Q: A methionine on one helix of this target, a bacterial bAvd-like domain-containing protein, sits among several side chains of a designed nanobody. How is it held?

The target sequence is MAQSAELPRAVQACHELLLWLIPLLDQFPRARRFTLGERIESGLLEVLEALTEAAYARRKEDTLHRANLRLQAVRHLWRLCHELKVIPVRRYEHGARLLEDLGRQIGGWRKMAGGDIGRPAGP

The starting binder is QWQLVESGGGLVQAGGSLRLSCTASGFAFSDTLMGWYRQTAGNEREWVAFIFPNGATQYADSVKGRFTISRDNAKNTVYLQMNSLKPEDTAVYYCAARNDEEDTISWGQGTPVTVSS

Co-folded model of the target and the binder:
């Protein structure tokens, strides 16, 4: 069984990120959990839903663009959590790496799906 | 520097098969999103199939069930097996790689495929 029916790598990465992140959000101080934590969780769930939709959509660019925009907002909120000392630096750095990796995967998929395929450089 | 070299194109009768190959160099192939595109005269290049680093695949509706993309990370090669070819599959086929560092797509030179009726 060489070929897999797995969903695109970005979907897998988002799923794994949520598995890691959601329990950590539950450790936020109560006020922060129901503000920053809720927005981060909702944002990433929206990313997962959009990426899953893109896996089945005929035209993928708009859906992947929406996922990318939502992810950028989550990245900003994650940085804000660190700046407000809701999360320690090691946890912030790990989450930032996971969010960046997910961003690269979404961006790459979006680029390939027709976002910016212009003229080739060669003849 | 990123290089992609396609091969395997040619002339084939409708209903026939071809296997395209694309050998890559100059980058971490196993971590790279790879794809095949095609372009007919006077039209924009359209994607045909993607293969993700984790092995997942995606296909354009027009080729689902007929084309299979695969990769061999040991050989830095991506393949497109094209079965049940139709005249509308006639195009120049391009191998493509997502270049995250430059935020671009790296392209091969293309390999022409002609499907006669």
């Amino acid at each position: 069984m060489a070929q897999s029916a797995e969903l695109p790598r970005a979907v897998q990465a988002c799923h794994e990120l949520l598995l890691w992140l959601i329990p950590l959000l539950d450790q936020f101080p109560r006020a922060r959990r129901f503000t920053l934590g809720e927005r981060i969780e909702s944002g990433l769930l929206e990313v997962l839903e959009a990426l899953t939709e893109a896996a089945y959509a005929r035209r993928k660019e708009d859906t992947l663009h929406r996922a990318n925009l939502r992810l950028q907002a989550v990245r900003h909120l994650w940085r804000l959590c660190h700046e407000l000392k809701v999360i320690p630096v090691r946890r912030y750095e790990h989450g930032a790496r996971l969010l960046e990796d997910l961003g690269r995967q979404i961006g790459g998929w979006r680029k390939m799906a027709g976002g910016d395929i212009g003229r080739p450089a060669g003849p | 520097q990123w290089q992609l070299v396609e091969s395997g194109g040619g002339l084939v009768q409708a209903g026939g098969s071809l296997r395209l190959s694309c050998t890559a160099s100059g980058f971490a192939f196993s971590d790279t999103l790879m794809g095949w595109y095609r372009q007919t005269a006077g039209n924009e290049r359209e994607w045909v199939a993607f293969i993700f680093p984790n092995g997942a695949t995606q296909y354009a509706d027009s080729v689902k069930g007929r084309f299979t993309i695969s990769r061999d990370n040991a050989k830095n090669t991506v393949y497109l097996q094209m079965n049940s070819l139709k005249p509308e599959d006639t195009a120049v086929y391009y191998c493509a790689a997502r270049n995250d560092e430059e935020d671009t797509i790296s392209w091969g030179q293309g390999t022409p495929v002609t499907v006669s009726s």

A: That is target Met112, surrounded by binder Leu33, Tyr37, Phe50, Arg98 and Ile105. Numbering runs sequentially along each chain and follows no antibody scheme. All structures and effects described here are predictions from models, untested by experiment. Each mutant is made from the template, meaning the best design so far.

Q: Binder Thr57 has no steady contact, while Ile105 rests against target Lys111 and Met112. How does T57S/I105L affect affinity?

A: Predicted affinity drops sharply, so the template stays. With no reliable bound structure, new contacts are unknown. Leucine's different branching may fit poorly, but either mutation could be responsible.

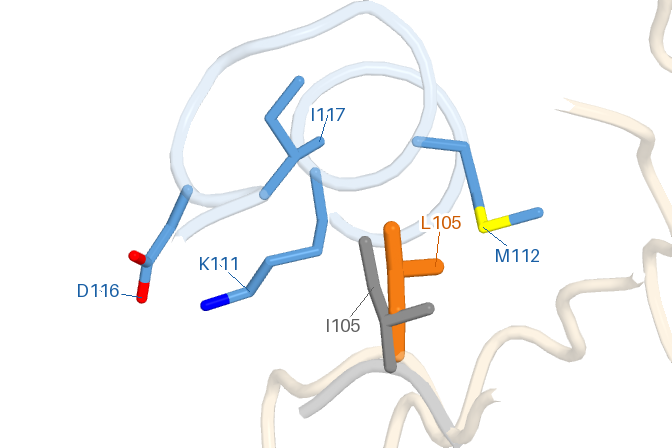
I105L is overlaid on the template near target Lys111 and Met112, with the old side chain gray, the new one orange and target residues blue. Here and below, any dashes link polar atoms that lie close in one sampled model; only those that persist from model to model count as bonds in the text.

Q: Binder Asn54, in CDR2, touches target Arg9 and hydrogen-bonds to Gln12 and the Leu7 backbone. After N54D, is binding more or less avid?

A: Far less avid, the prediction suggests, and no convincing complex emerges. Aspartate has a similar shape but cannot donate hydrogen bonds from its side chain, which this spot probably requires.

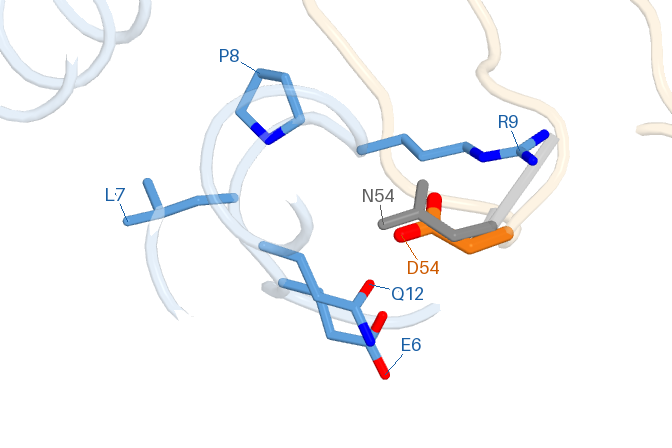
N54D is overlaid near target Leu7, Arg9 and Gln12.

Q: Binder Phe52 lies against target Pro8, Arg9 and Trp109, and the backbone of binder Asp103 bonds to target Lys111. Would F52P/D103N help or hurt?

A: It is predicted to hurt badly, leaving the binder's placement uncertain. Proline removes an aromatic surface and may distort CDR2, though its effect is not isolated.

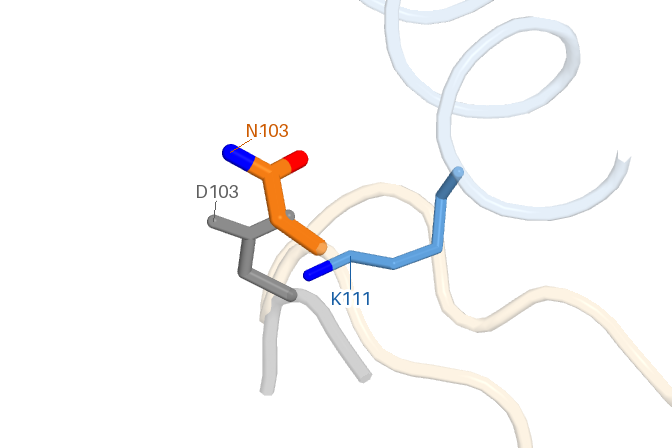
D103N is overlaid near target Lys111.

Q: Binder Phe50 contacts target Trp109, Met112 and Ala113. Is F50Y/N54D, which also replaces the asparagine bonded to target Leu7 and Gln12, stronger or weaker?

A: Much weaker in the model, with no dependable complex. N54D does that alone, so this says little about tyrosine.

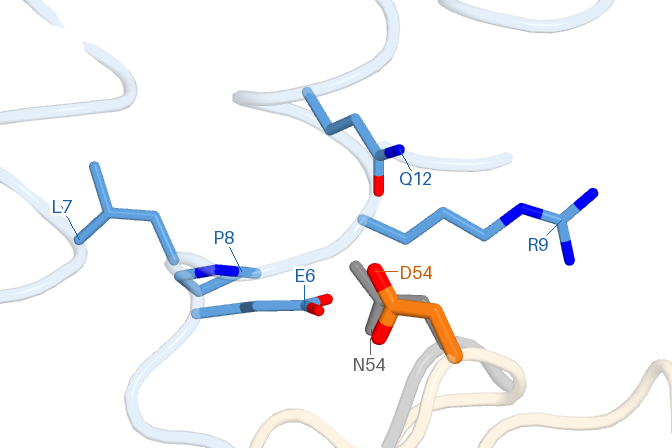
N54D is overlaid beside target Leu7, Pro8, Arg9 and Gln12.

Q: Binder Pro53 and Asn54 both lean on target Arg9. Does P53W/N54Y sacrifice binding strength?

A: Yes, much of the predicted strength is lost, and the binding mode is unresolved. Two bulky rings may crowd the loop while removing the amide's hydrogen bonds.

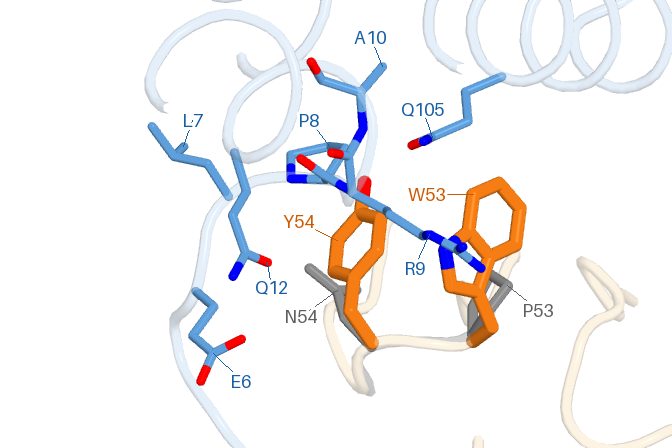
P53W/N54Y is overlaid near target Leu7, Arg9 and Gln12.

Q: Binder Ala97 grazes target Met112, which binder Phe50 also contacts. What does F50Y/A97L do to affinity?

A: Computed affinity decreases. Tyr50 bonds to the backbone of target Met112 and Ala113 but gives up the contact with Trp109. Leu97 finds no steady partner, and binder Arg98 trades target Met112 for a bond to the Arg104 backbone. Lost packing may outweigh the new bonds.

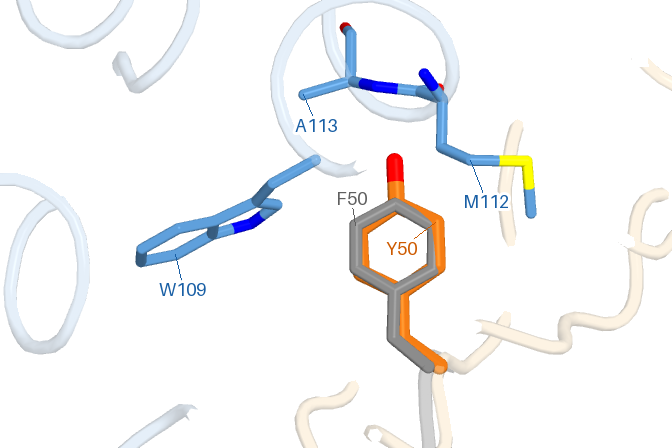
F50Y is shown with target Trp109, Met112 and Ala113.

Q: In CDR3, binder Arg98 lies along target Gly108, Met112 and the likewise positive Lys111, the backbone partner of binder Asp103. Does R98F/D103N bind more or less avidly?

A: More avidly, by prediction, and it becomes the template. Phe98 covers the same residues and Asn103 keeps the backbone bond, although binder Gln58 loses its packing against target Ala55 and its bond to Lys60. Relief of charge repulsion is plausible, but neither mutation is assessed alone.

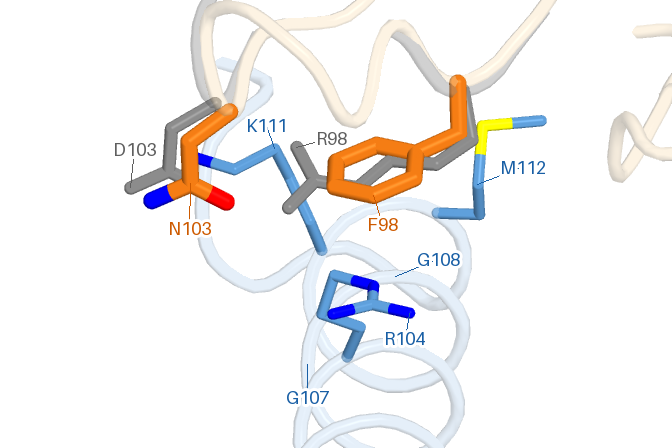
R98F/D103N is shown with target Gly108, Lys111 and Met112.

Q: Binder Phe50 now touches target Met112 and Ala113. Would F50H help or hurt?

A: It helps in the model, and is carried forward. His50 stays against target Met112 and adds a hydrogen bond to its backbone, while binder Gln58 leaves target Trp109 and regains Ala55. Histidine may supply that bond with less bulk than tyrosine.

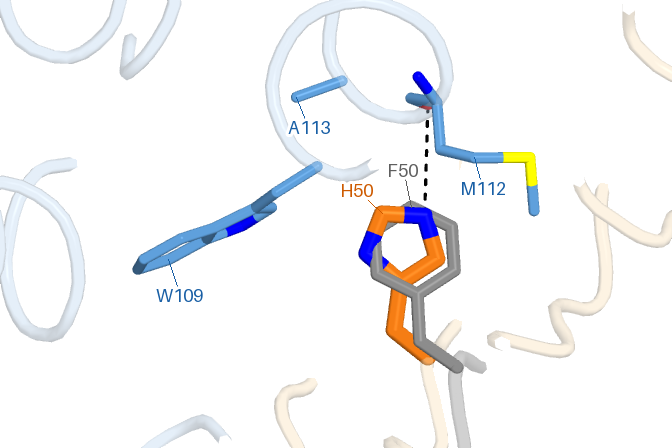
F50H is shown with target Trp109, Met112 and Ala113.

Q: Binder Thr104 brushes target Lys111, while binder Ile105 meets both that lysine and Met112. Would you call T104F/I105Y stronger or weaker?

A: Far weaker, as computed, with no trustworthy placement. The rings may be too large for this part of the interface.

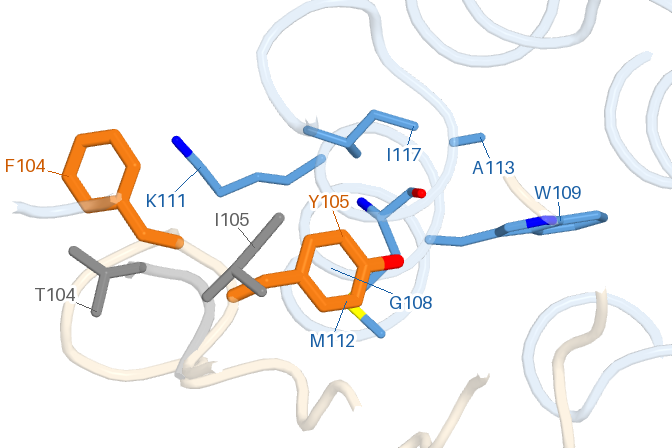
T104F/I105Y is overlaid near target Lys111, Met112 and Ile117.

Q: Binder Ala56 nestles against target Ala5 and Leu7. Does A56D cost binding strength?

A: Yes, the predicted cost is large, and no clear complex remains. A charged group probably suits these nonpolar neighbours poorly.

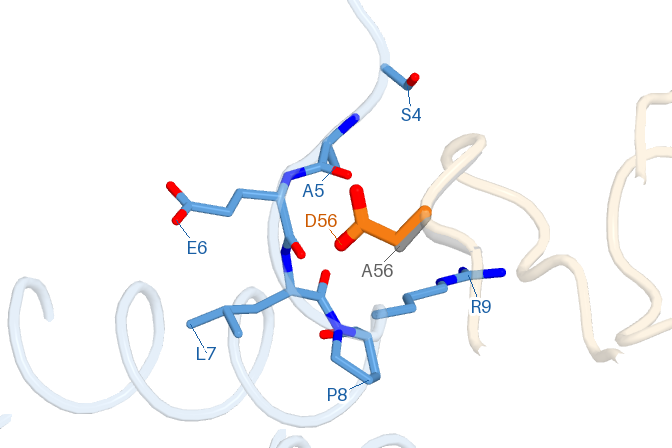
A56D is overlaid near target Ala5, Glu6 and Leu7.

Q: Binder Phe52 now sits against target Pro8 and Trp109, with binder Ala56 still on target Ala5 and Leu7. How does affinity respond to F52Y/A56V?

A: Modelled affinity falls steeply, and the contacts cannot be assigned. Both mutations add modest bulk, so space may be tight at either position.

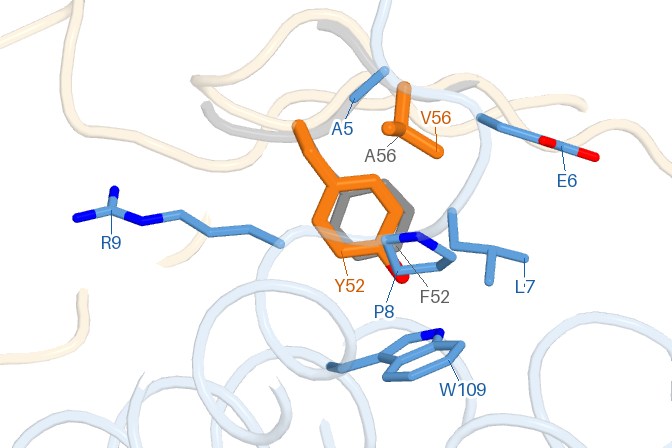
F52Y/A56V is overlaid near target Leu7, Pro8 and Trp109.

Q: Binder Gly35, in CDR1, only just reaches target Met112. After G35I, is the target held more or less avidly?

A: Much less avidly, it seems from the prediction, which offers no secure arrangement. Glycine may leave room for the methionine or for neighbouring binder side chains.

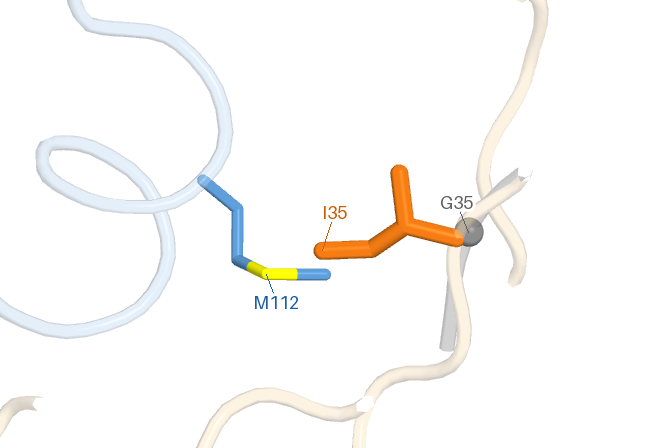
G35I is overlaid near target Met112.

Q: Binder Asp100 skims target Arg104. Would A56P/D100S, which also replaces the alanine on target Ala5 and Leu7, help or hurt?

A: It is expected to hurt greatly. Pro56 contacts target Glu6, Leu7 and Pro8, and Ser100 still skims Arg104. However, binder His50 loses its bond to target Met112, and binder Gln58 shifts from target Pro8 and Ala55 to Ala54, Lys60 and Trp109. Proline may be displacing CDR2, though serine's share is unknown.

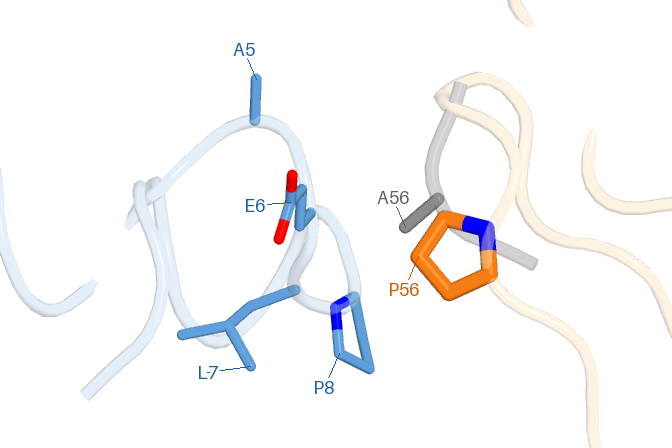
A56P is shown with target Ala5, Glu6, Leu7 and Pro8.

Q: Binder Asp31 and Gly55 make glancing contact with target Arg9 and Ala5, respectively. Is D31E/G55D stronger or weaker?

A: Stronger in the prediction, so it becomes the template. Neither new residue contacts the target steadily, but binder Asn54 gains a bond to the backbone of target Arg9. The benefit may be indirect, since the mutated residues' own contacts do not explain it.

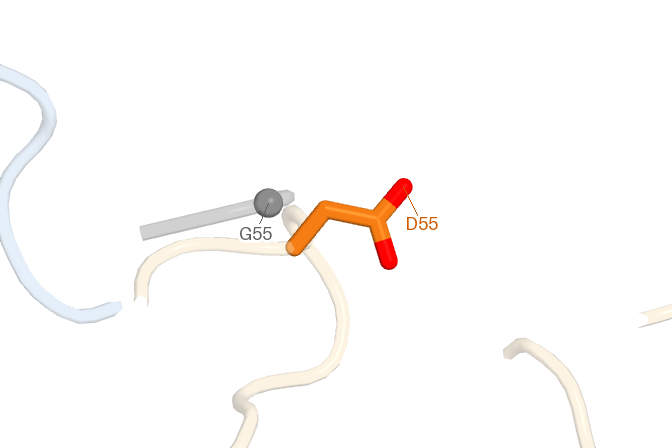
G55D is shown with no target residue near enough to draw.

Q: Binder Ala56 now touches target Leu7, and binder Phe98 covers target Gly108, Lys111 and Met112. Does A56L/F98Y sacrifice strength?

A: Yes, computed strength falls heavily, with no credible complex. Leucine may overfill the alanine's space, although the added hydroxyl could also matter.

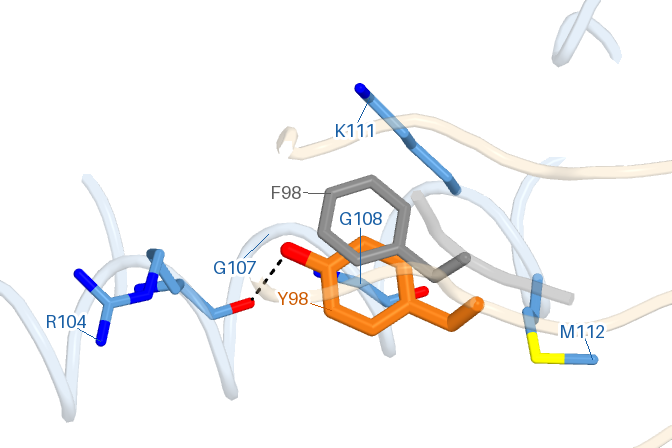
F98Y is shown with target Gly108, Lys111 and Met112.

Q: Binder Leu33 spans target Trp109 and Met112, and binder Phe52 spans target Pro8 and Trp109. What is the effect of L33I/F52M on affinity?

A: A large predicted decrease, without a settled binding mode. Both replacements are hydrophobic, which suggests that shape also matters around the tryptophan.

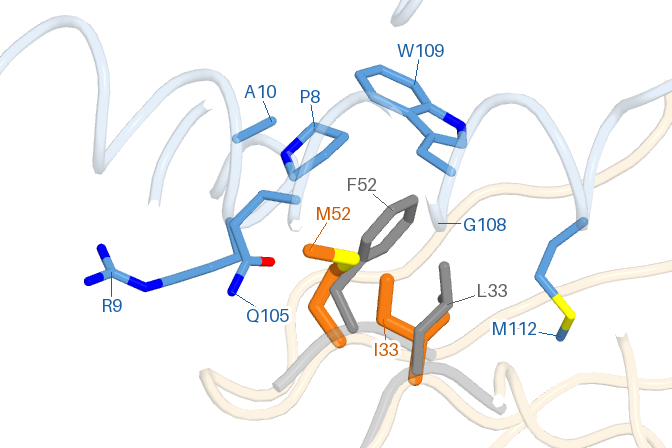
L33I/F52M is overlaid near target Pro8, Trp109 and Met112.

Q: F52L/A97G replaces that same ring on target Pro8 and Trp109, plus the alanine grazing target Met112. Is binding more or less avid?

A: Far less avid, according to the model, and the placement is doubtful. Leucine may be a poor substitute for a flat ring, or glycine may loosen the base of CDR3.

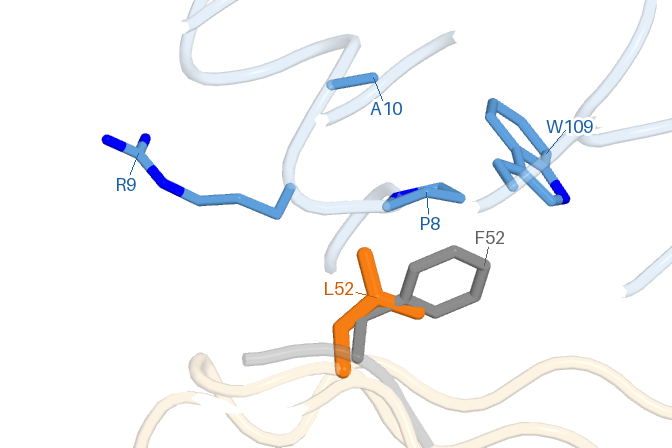
F52L is overlaid near target Pro8, Arg9 and Trp109.

Q: Binder His50 touches target Met112 and Ala113 and bonds to the methionine's backbone. Would H50E help or hurt?

A: It hurts severely in the prediction, leaving no reliable contacts to inspect. Glutamate probably buries a charge and cannot donate a hydrogen bond as histidine can.

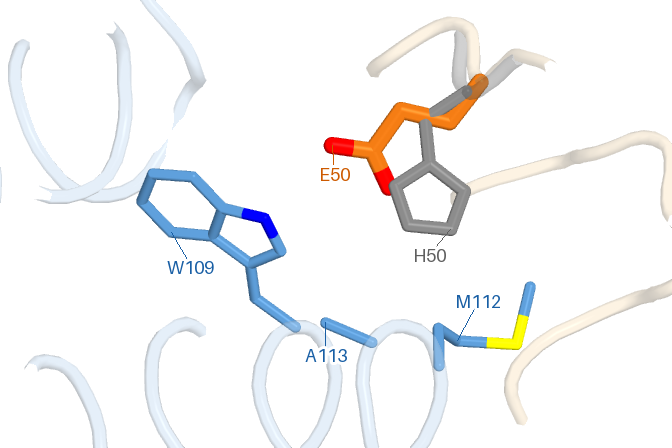
H50E is overlaid near target Trp109, Met112 and Ala113.

Q: H50Y/N54I replaces that histidine on target Met112 and the asparagine bonded to target Leu7, Arg9 and Gln12. Is the mutant stronger or weaker?

A: Much weaker, as modelled, with no well-defined complex. Isoleucine cannot make the amide's bonds, and tyrosine may add to the loss.

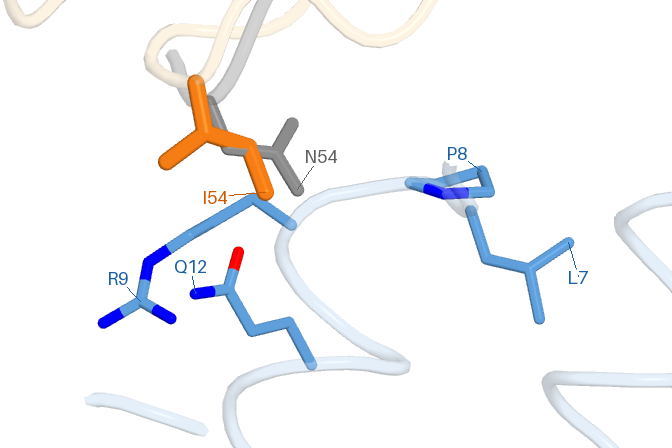
N54I is overlaid near target Leu7, Arg9 and Gln12.

Q: Which design comes out best?

A: The template carrying D31E/F50H/G55D/R98F/D103N, which is predicted to bind far better than the start and has a confidently modelled interface.

Its sequence is QWQLVESGGGLVQAGGSLRLSCTASGFAFSETLMGWYRQTAGNEREWVAHIFPNDATQYADSVKGRFTISRDNAKNTVYLQMNSLKPEDTAVYYCAAFNDEENTISWGQGTPVTVSS

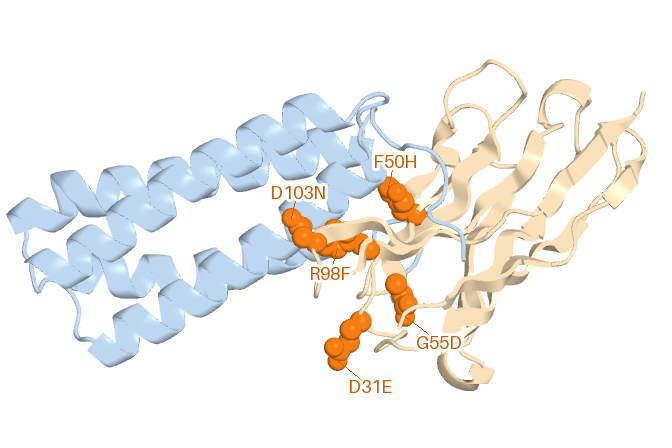
The whole final complex has the target in pale blue and the binder in pale orange, with side chains that differ from the start as orange spheres.

Q: What does this target want from a binder?

A: The predictions favor a snug, mostly nonpolar enclosure for target Met112, built from binder Leu33, Tyr37, His50, Phe98 and Ile105, with Gly35 left small. Tyr37 and His50 also bond to the methionine's backbone. An uncharged ring at binder position 98 appears to suit target Lys111, though that evidence comes paired with D103N.

In CDR2, they favor the flat ring of Phe52 against target Pro8 and Trp109, the amide of Asn54 for target Gln12 and the nearby backbone, and little Ala56 beside target Leu7. From the framework, Arg45 and Trp107 meet target Ile117, Trp47 meets target Lys60, and Asp61 forms a salt bridge with target Arg58, but no mutant probes these.

The clearest things to avoid are acidic side chains at binder positions 50, 54 and 56, and bulk at 35. Paired mutations also argue, less directly, against replacing Phe52 or Ile105 or enlarging Ala56.